# Reading a nanobody interface with an archaeal protein kinase

The starting design was a nanobody (VHH) modelled against a serine/threonine protein kinase from a Thermoprotei archaeon.

Target sequence: MKINVAKWAKALCYPRCSEEELKARLRELEKLGVEELLEEGRSSIDGLKVLGKGCVGVVVVAVARGAKLALKARRTDADRESLLREAEMLKVANSLGIGPRLIGATRNFLATELIEGEVIEEWFQCNPDASELIRVMRELLWQCFKLDQAGLDHGELSRAGRHILVSKSGAPVIVDFESASLHRKPRNVTSLCQYFLIRGRAAERVVEALGLSDEDKRRVLRLLRDYKRGASEASLKALLRGLKLT

Starting nanobody: EVQLLESGGGEVQPGGSLRLSCAASGFTLSRYNMSWYRQAPGKQREWVSQIVRNGVSVYAESVKGRFTISRDNAKNTLYLQMSSLRAEDTAVYYCAKSRWGWGGDDGQDPLYWGQGTLVTVKP

Modelled complex:
Amino acid sequence: MKINVAKWAKALCYPRCSEEELKARLRELEKLGVEELLEEGRSSIDGLKVLGKGCVGVVVVAVARGAKLALKARRTDADRESLLREAEMLKVANSLGIGPRLIGATRNFLATELIEGEVIEEWFQCNPDASELIRVMRELLWQCFKLDQAGLDHGELSRAGRHILVSKSGAPVIVDFESASLHRKPRNVTSLCQYFLIRGRAAERVVEALGLSDEDKRRVLRLLRDYKRGASEASLKALLRGLKLT
Amino acid sequence: EVQLLESGGGEVQPGGSLRLSCAASGFTLSRYNMSWYRQAPGKQREWVSQIVRNGVSVYAESVKGRFTISRDNAKNTLYLQMSSLRAEDTAVYYCAKSRWGWGGDDGQDPLYWGQGTLVTVKP
């Protein structure tokens, strides 16, 4: 394992930790087979490039077994003591073909497939054409349906702008299962529809590109109510038609 | 009518093993997420494990590596194999049928509980 500890400590132990905790975290990286860390990403910690920084963790690019991966380091001030529960939630999502592939996890680290692409809020700002938008939205709603059927609530999809990546191939990938739960009523389809139709600039772009009238939106709200009562494949298909995604 | 009947509890030495069973009737067990919960004296009920209807098992951190959830669809029965038992595993264990799809407005999870089976790990 070749890690410049002086350089990377501020990301691996963000915002800070004892020397003893840092040593423990370095042992966790050895268990995961991490060989090195790469300075890649659009976010920064004191000049150090990282993939992202959130309330629970800092995400960096790492190399293990000769391949790049996304490595989430739990923040030392996070509201949780472990990333292992997030890993269990991602394991459920992966069994449905959803999310970045889980590679491994420890108390303080979560290693996943590296998805090369952009967050969906930035993807919308690039004004994708109607056919691309339809394909991405349809795929996401089918993914959310599968999550609903499995009882897994993502928890953040009403504010999905930074929780969905659109890969270079155009495939949408739901990420960040840190708020996910098997113990809440799953609201993935309804939350995602809220993101697409009701809030912010993404909703404005969706409504314009799909030509959704106020009557269309009222019909979709009724279809969402029906979906909430019996989340069947038929009710999802009716919703897709109402959104003009078929 | 939905019924869940747990069995297999008892007294065991530390480090020992037990297998809990939950016989389900009134529904097809494999069509639903099924869970084990436990409640120690004076504590809140806590989640232990779930088998998602697609067969994937998930565990609370406190039991991972020691407990195994499984099911036998032909017998319509859920199991919890417990090993390396510790004093803190002493509790009443409940089988639970989780929600499937959109059920009820309330959203409480799980929808149905069994009667429970007592596991006592002696000091």

Residues are numbered sequentially along each chain, not by an antibody scheme. The structures and binding effects described here may be plausible, but all were computed and none was measured.

The nanobody's CDR2 lay along a target helix. The backbones of S57 and Y59 hydrogen-bonded to target K91 and E88 respectively, N54 bonded to target S95, and V52, V56 and V58 supplied packing. Nearby, N33 and R53 hydrogen-bonded to target A150 and Q149, while W47 and Q50 rested on target loop residues H183 and L182. Framework K64 formed a salt bridge with target E88, and W102 in CDR3 lay against target D148, P186, Y227 and A231.

Every replacement below was made in the nanobody, and each mutant was compared with the incumbent, the best design up to that point.

## 1. N54→H + Y59→G

N54→H + Y59→G gave a far poorer predicted binder. The original residues had hydrogen-bonded to target S95 and E88, whereas the mutant could not be placed reliably. Histidine may have fitted badly beside the helix, or glycine may have loosened the backbone that bonded to it.

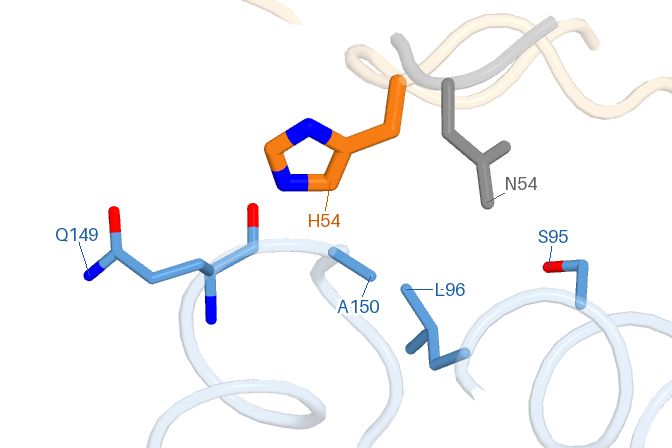
N54→H is shown with the old side chain in gray, the new one in orange, and target S95, L96, Q149 and A150 in blue. Dashes in these pictures mark polar contacts in a single prediction; the discussion ignores those that don't recur across predictions.

## 2. W102→P

With W102→P, predicted binding was stronger, and this mutant became the incumbent. Proline gave up the tryptophan's packing against target D148, P186, Y227 and A231 and made no lasting contact itself. Those contacts do not explain the gain, although proline's restricted backbone may have favored a useful CDR3 shape.

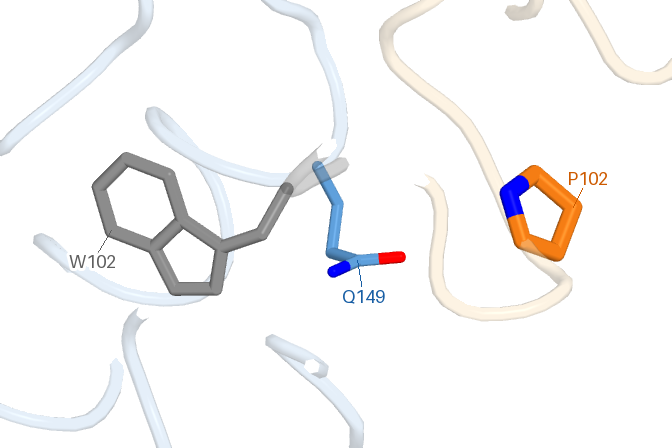
W102→P appears near target Q149, with the old binder laid onto the new pose.

## 3. N33→Y + V56→L

Predicted binding was much weaker after N33→Y + V56→L. N33 in CDR1 had bonded to the backbone of target A150, and V56 had nestled against target K91, V92 and S95. No dependable binding arrangement remained. Both replacements added bulk, so either could have crowded a close fit.

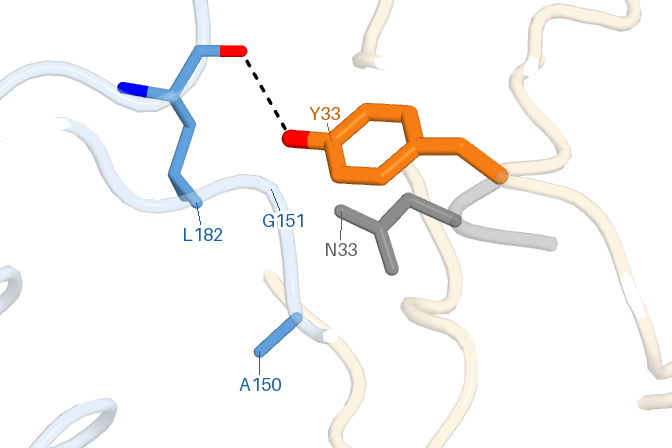
N33→Y is shown beside target A150, G151 and L182.

## 4. R53→G + G104→S

R53→G + G104→S produced a better predicted binder, and both replacements were carried forward. Glycine lost the arginine's hydrogen bonds and packing with target Q149, while CDR3 position 104 had no stable contact before or after. P102 took over from V52 against target A150, and K64 came near the like charge of target K91. These shifts offer no clear reason for the improvement.

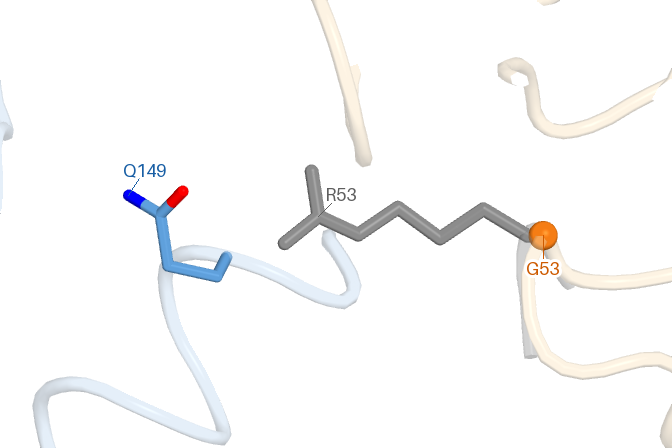
R53→G is shown next to target Q149.

## 5. S57→T + V58→L

The pair S57→T + V58→L made predicted binding far weaker. In the incumbent, the S57 backbone bonded to target K91 and V58 leaned on target E88, but the mutant had no convincing placement. A new branch or a longer side chain may have disturbed CDR2's close approach to the helix.

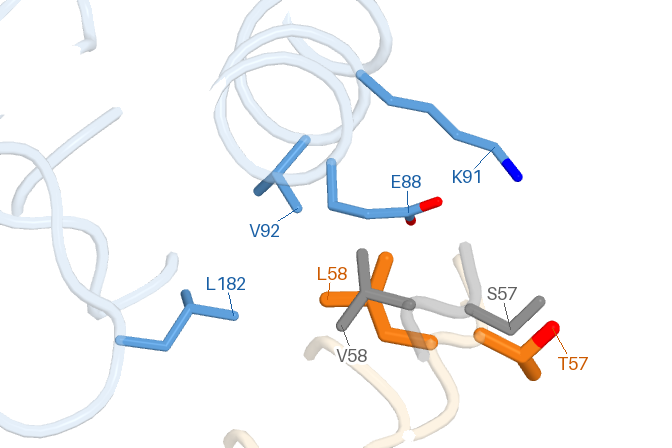
V58→L and S57→T are shown with target E88, K91, V92 and L182.

## 6. S57→T + P102→V

The mutant carrying S57→T + P102→V was a much poorer predicted binder. Its position was too uncertain to trace the former contacts with target K91 and A150. Threonine 57 had now appeared in two unfavorable pairs, which cast suspicion on it, but it was never tested alone.

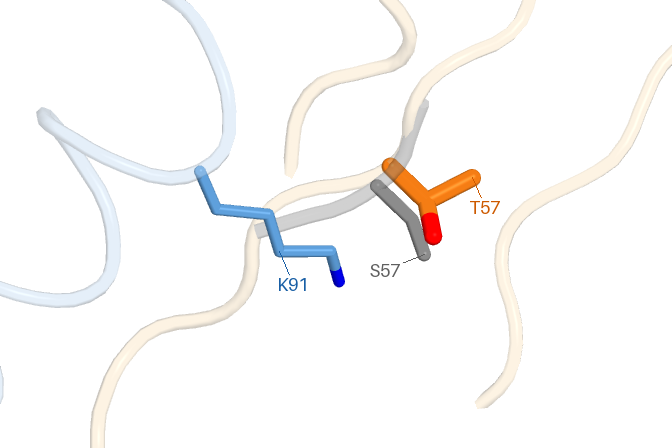
S57→T is shown beside target K91.

## 7. G53→R + L111→D

G53→R + L111→D strengthened predicted binding and gave the new incumbent. The restored arginine bonded to the backbone of target Q149, K64 no longer sat near target K91, and P102 left target A150. CDR3 position 111 held no steady contact as either residue.

The hydrogen bond may have helped, but removing this arginine had also accompanied a gain in mutant 4. The partner replacements at 104 and 111 may therefore have mattered indirectly.

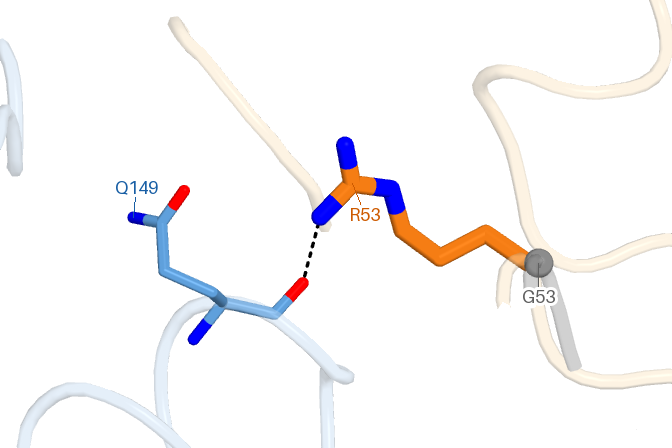
G53→R is shown next to target Q149.

## 8. W100→D + G101→V

After W100→D + G101→V, predicted binding was weaker. In CDR3, W100 had covered the target loop from H183 to P186 and bonded to the backbone of target R184. Aspartate kept none of this, and V101 only grazed target D148 to G151. D105 replaced D106 in a salt bridge with target K185, and R53 and Q108 gained hydrogen bonds, apparently too little compensation.

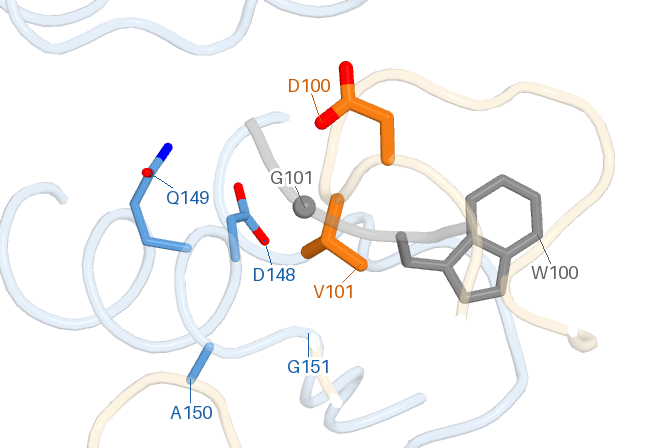
W100→D and G101→V appear near target D148, Q149, A150 and G151, with the old binder laid onto the new pose.

## 9. W100→Q

On its own, W100→Q yielded a far poorer predicted binder, with no reliable placement on the kinase. This single replacement isolated the value of the tryptophan. Glutamine can donate a hydrogen bond, but it probably could not substitute for a broad ring lying across target H183 to P186.

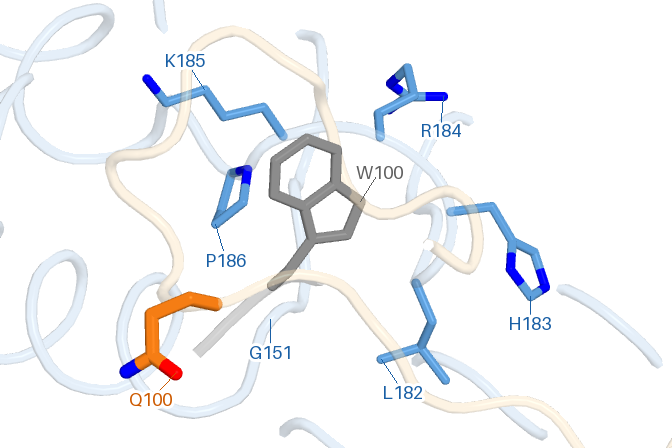
W100→Q appears with target G151 and L182 to P186, with the mutant laid onto the earlier design's pose.

## 10. Q50→V

Q50→V left predicted binding much weaker. The CDR2 glutamine had packed against target L182, which the shorter valine scarcely reached. Target E88 also lost its hydrogen bond with Y59 and its packing with K64. Even opposite a leucine, reach seemed to count for more than hydrophobicity.

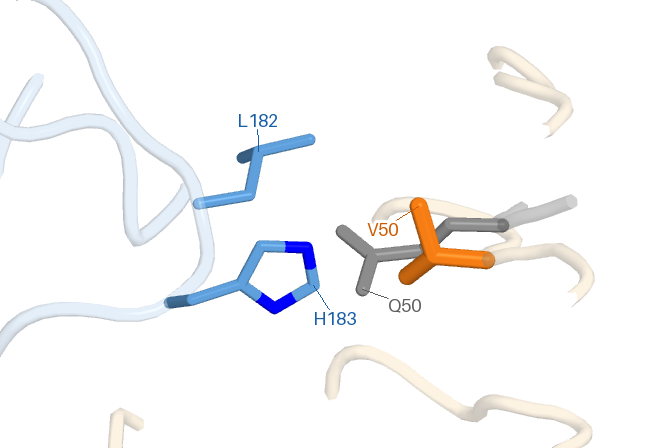
Q50→V is shown beside target L182 and H183.

## 11. R53→Y + W100→Q

Combining R53→Y + W100→Q gave a far poorer predicted binder. Tyrosine traded the hydrogen bond to target Q149 for packing against Q149 and A150. Q100 bonded to target G151 instead of covering H183 to P186, and the salt bridge from D106 to target K185 disappeared. Given mutant 9, losing the tryptophan could have been sufficient, so tyrosine's effect remained unclear.

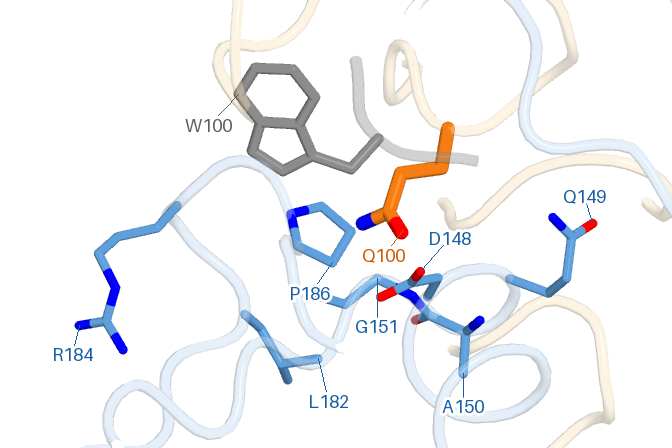
W100→Q is shown among target D148 to G151, L182, R184 and P186.

## 12. W100→Y + D109→Y

Predicted binding was far weaker with W100→Y + D109→Y. Y100 only brushed target D148 to G151, position 109 stayed marginal near target H183, and D106 lost its salt bridge. An aromatic ring alone may not reproduce tryptophan's shape and hydrogen bonding, though the second replacement could also have contributed.

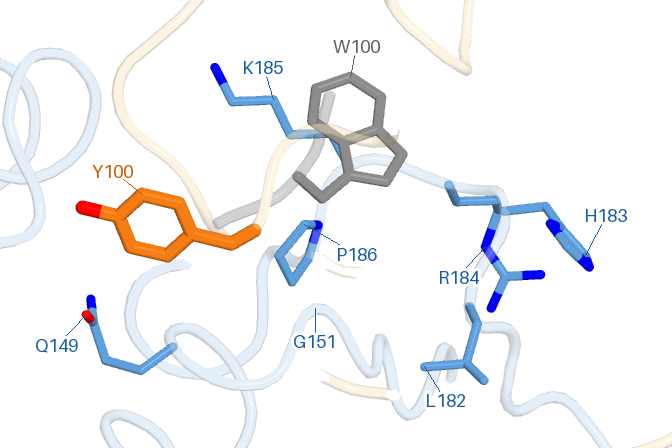
W100→Y is shown with target Q149, G151 and L182 to P186.

## 13. V58→I

V58→I made a much poorer predicted binder. Isoleucine kept the contact with target E88 and also reached target V92, but W47 lost its packing against target H183, as did K64 against target E88. One extra methylene may have shifted the nanobody enough to spoil its framework contacts.

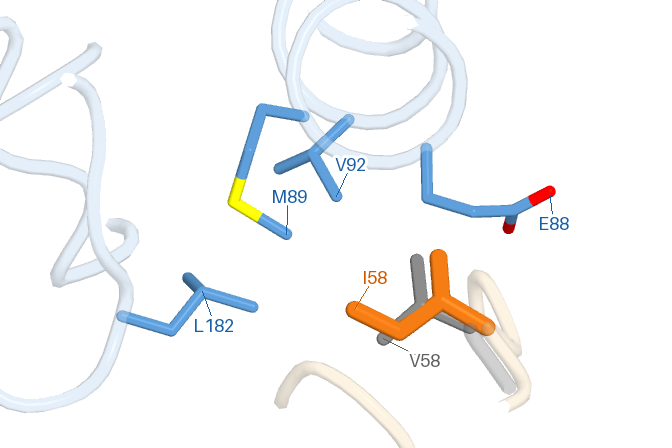
V58→I is shown among target E88, M89, V92 and L182.

## 14. S57→W + Y59→D

S57→W + Y59→D greatly weakened predicted binding. The original backbones had bonded to target K91 and E88, and the mutant found no trustworthy placement. Tryptophan may have been too bulky, or aspartate may have been repelled by target E88.

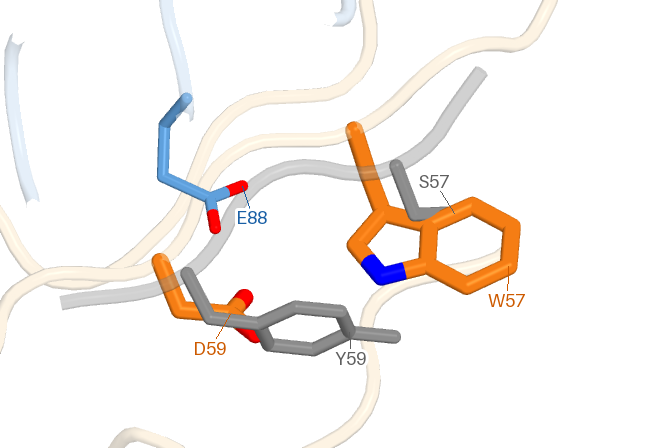
S57→W and Y59→D are shown near target E88.

## 15. S104→Y + D109→F

S104→Y + D109→F resulted in a far poorer predicted binder. Position 104 went from skimming target R229 to packing against target K185, while position 109 lost its faint contact with target L182 and H183. Y37 and R53 gained hydrogen bonds to the target, so the contacts do not readily explain the decline.

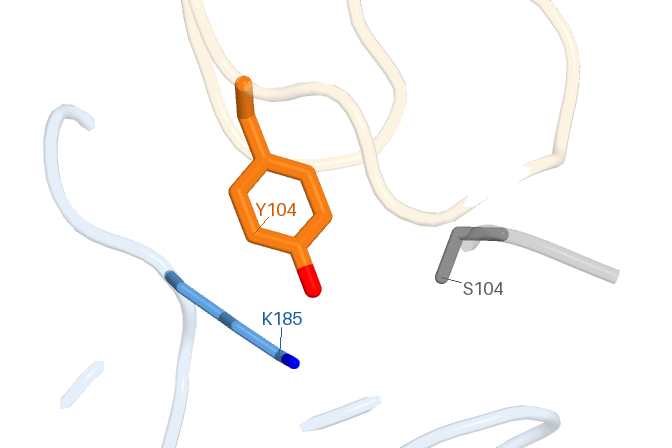
S104→Y appears beside target K185, with the old binder laid onto the new pose.

## The resulting design and what the target favors

Mutant 7 was the best overall and a far better predicted binder than the start. It carried W102→P + G104→S + L111→D, with position 53 back at arginine.

Final nanobody: EVQLLESGGGEVQPGGSLRLSCAASGFTLSRYNMSWYRQAPGKQREWVSQIVRNGVSVYAESVKGRFTISRDNAKNTLYLQMSSLRAEDTAVYYCAKSRWGPGSDDGQDPDYWGQGTLVTVKP

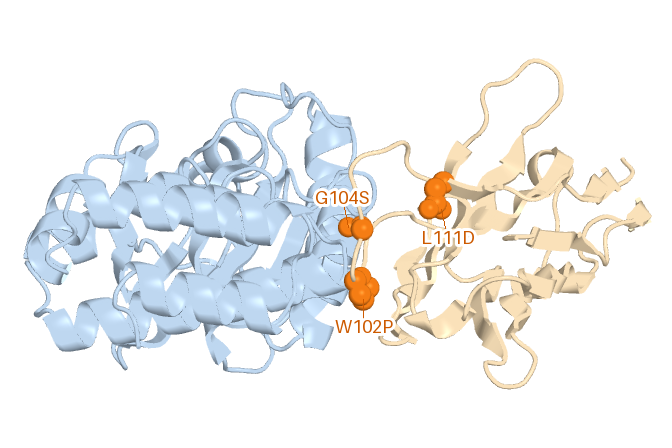
The whole final complex is shown with the target in pale blue, the binder in pale orange, and side chains that differ from the start as orange spheres.

The predictions favor a close fit between CDR2 and the target helix from E88 to S95. That means compact side chains at binder positions 56 to 58, a small hydrogen-bonding residue at 54, and preserved backbone bonds from S57 and Y59. Around this core, they favor glutamine's reach at 50 and keep polar N33 and R53 facing the backbone of target A150 and Q149.

On the target loop from H183 to P186, the predictions prefer tryptophan at binder position 100. Complementary charges complete the modelled interface, with binder E61, K64 and D106 meeting target R107, E88 and K185 respectively. Proline, serine and aspartate at 102, 104 and 111 are favored together despite little direct contact, perhaps because they shape CDR3.

The predictions argue against enlarging the helix-facing residues, shortening Q50 or replacing W100. They also discourage judging a side chain by its own contacts alone, since extra local packing can accompany weaker predicted binding.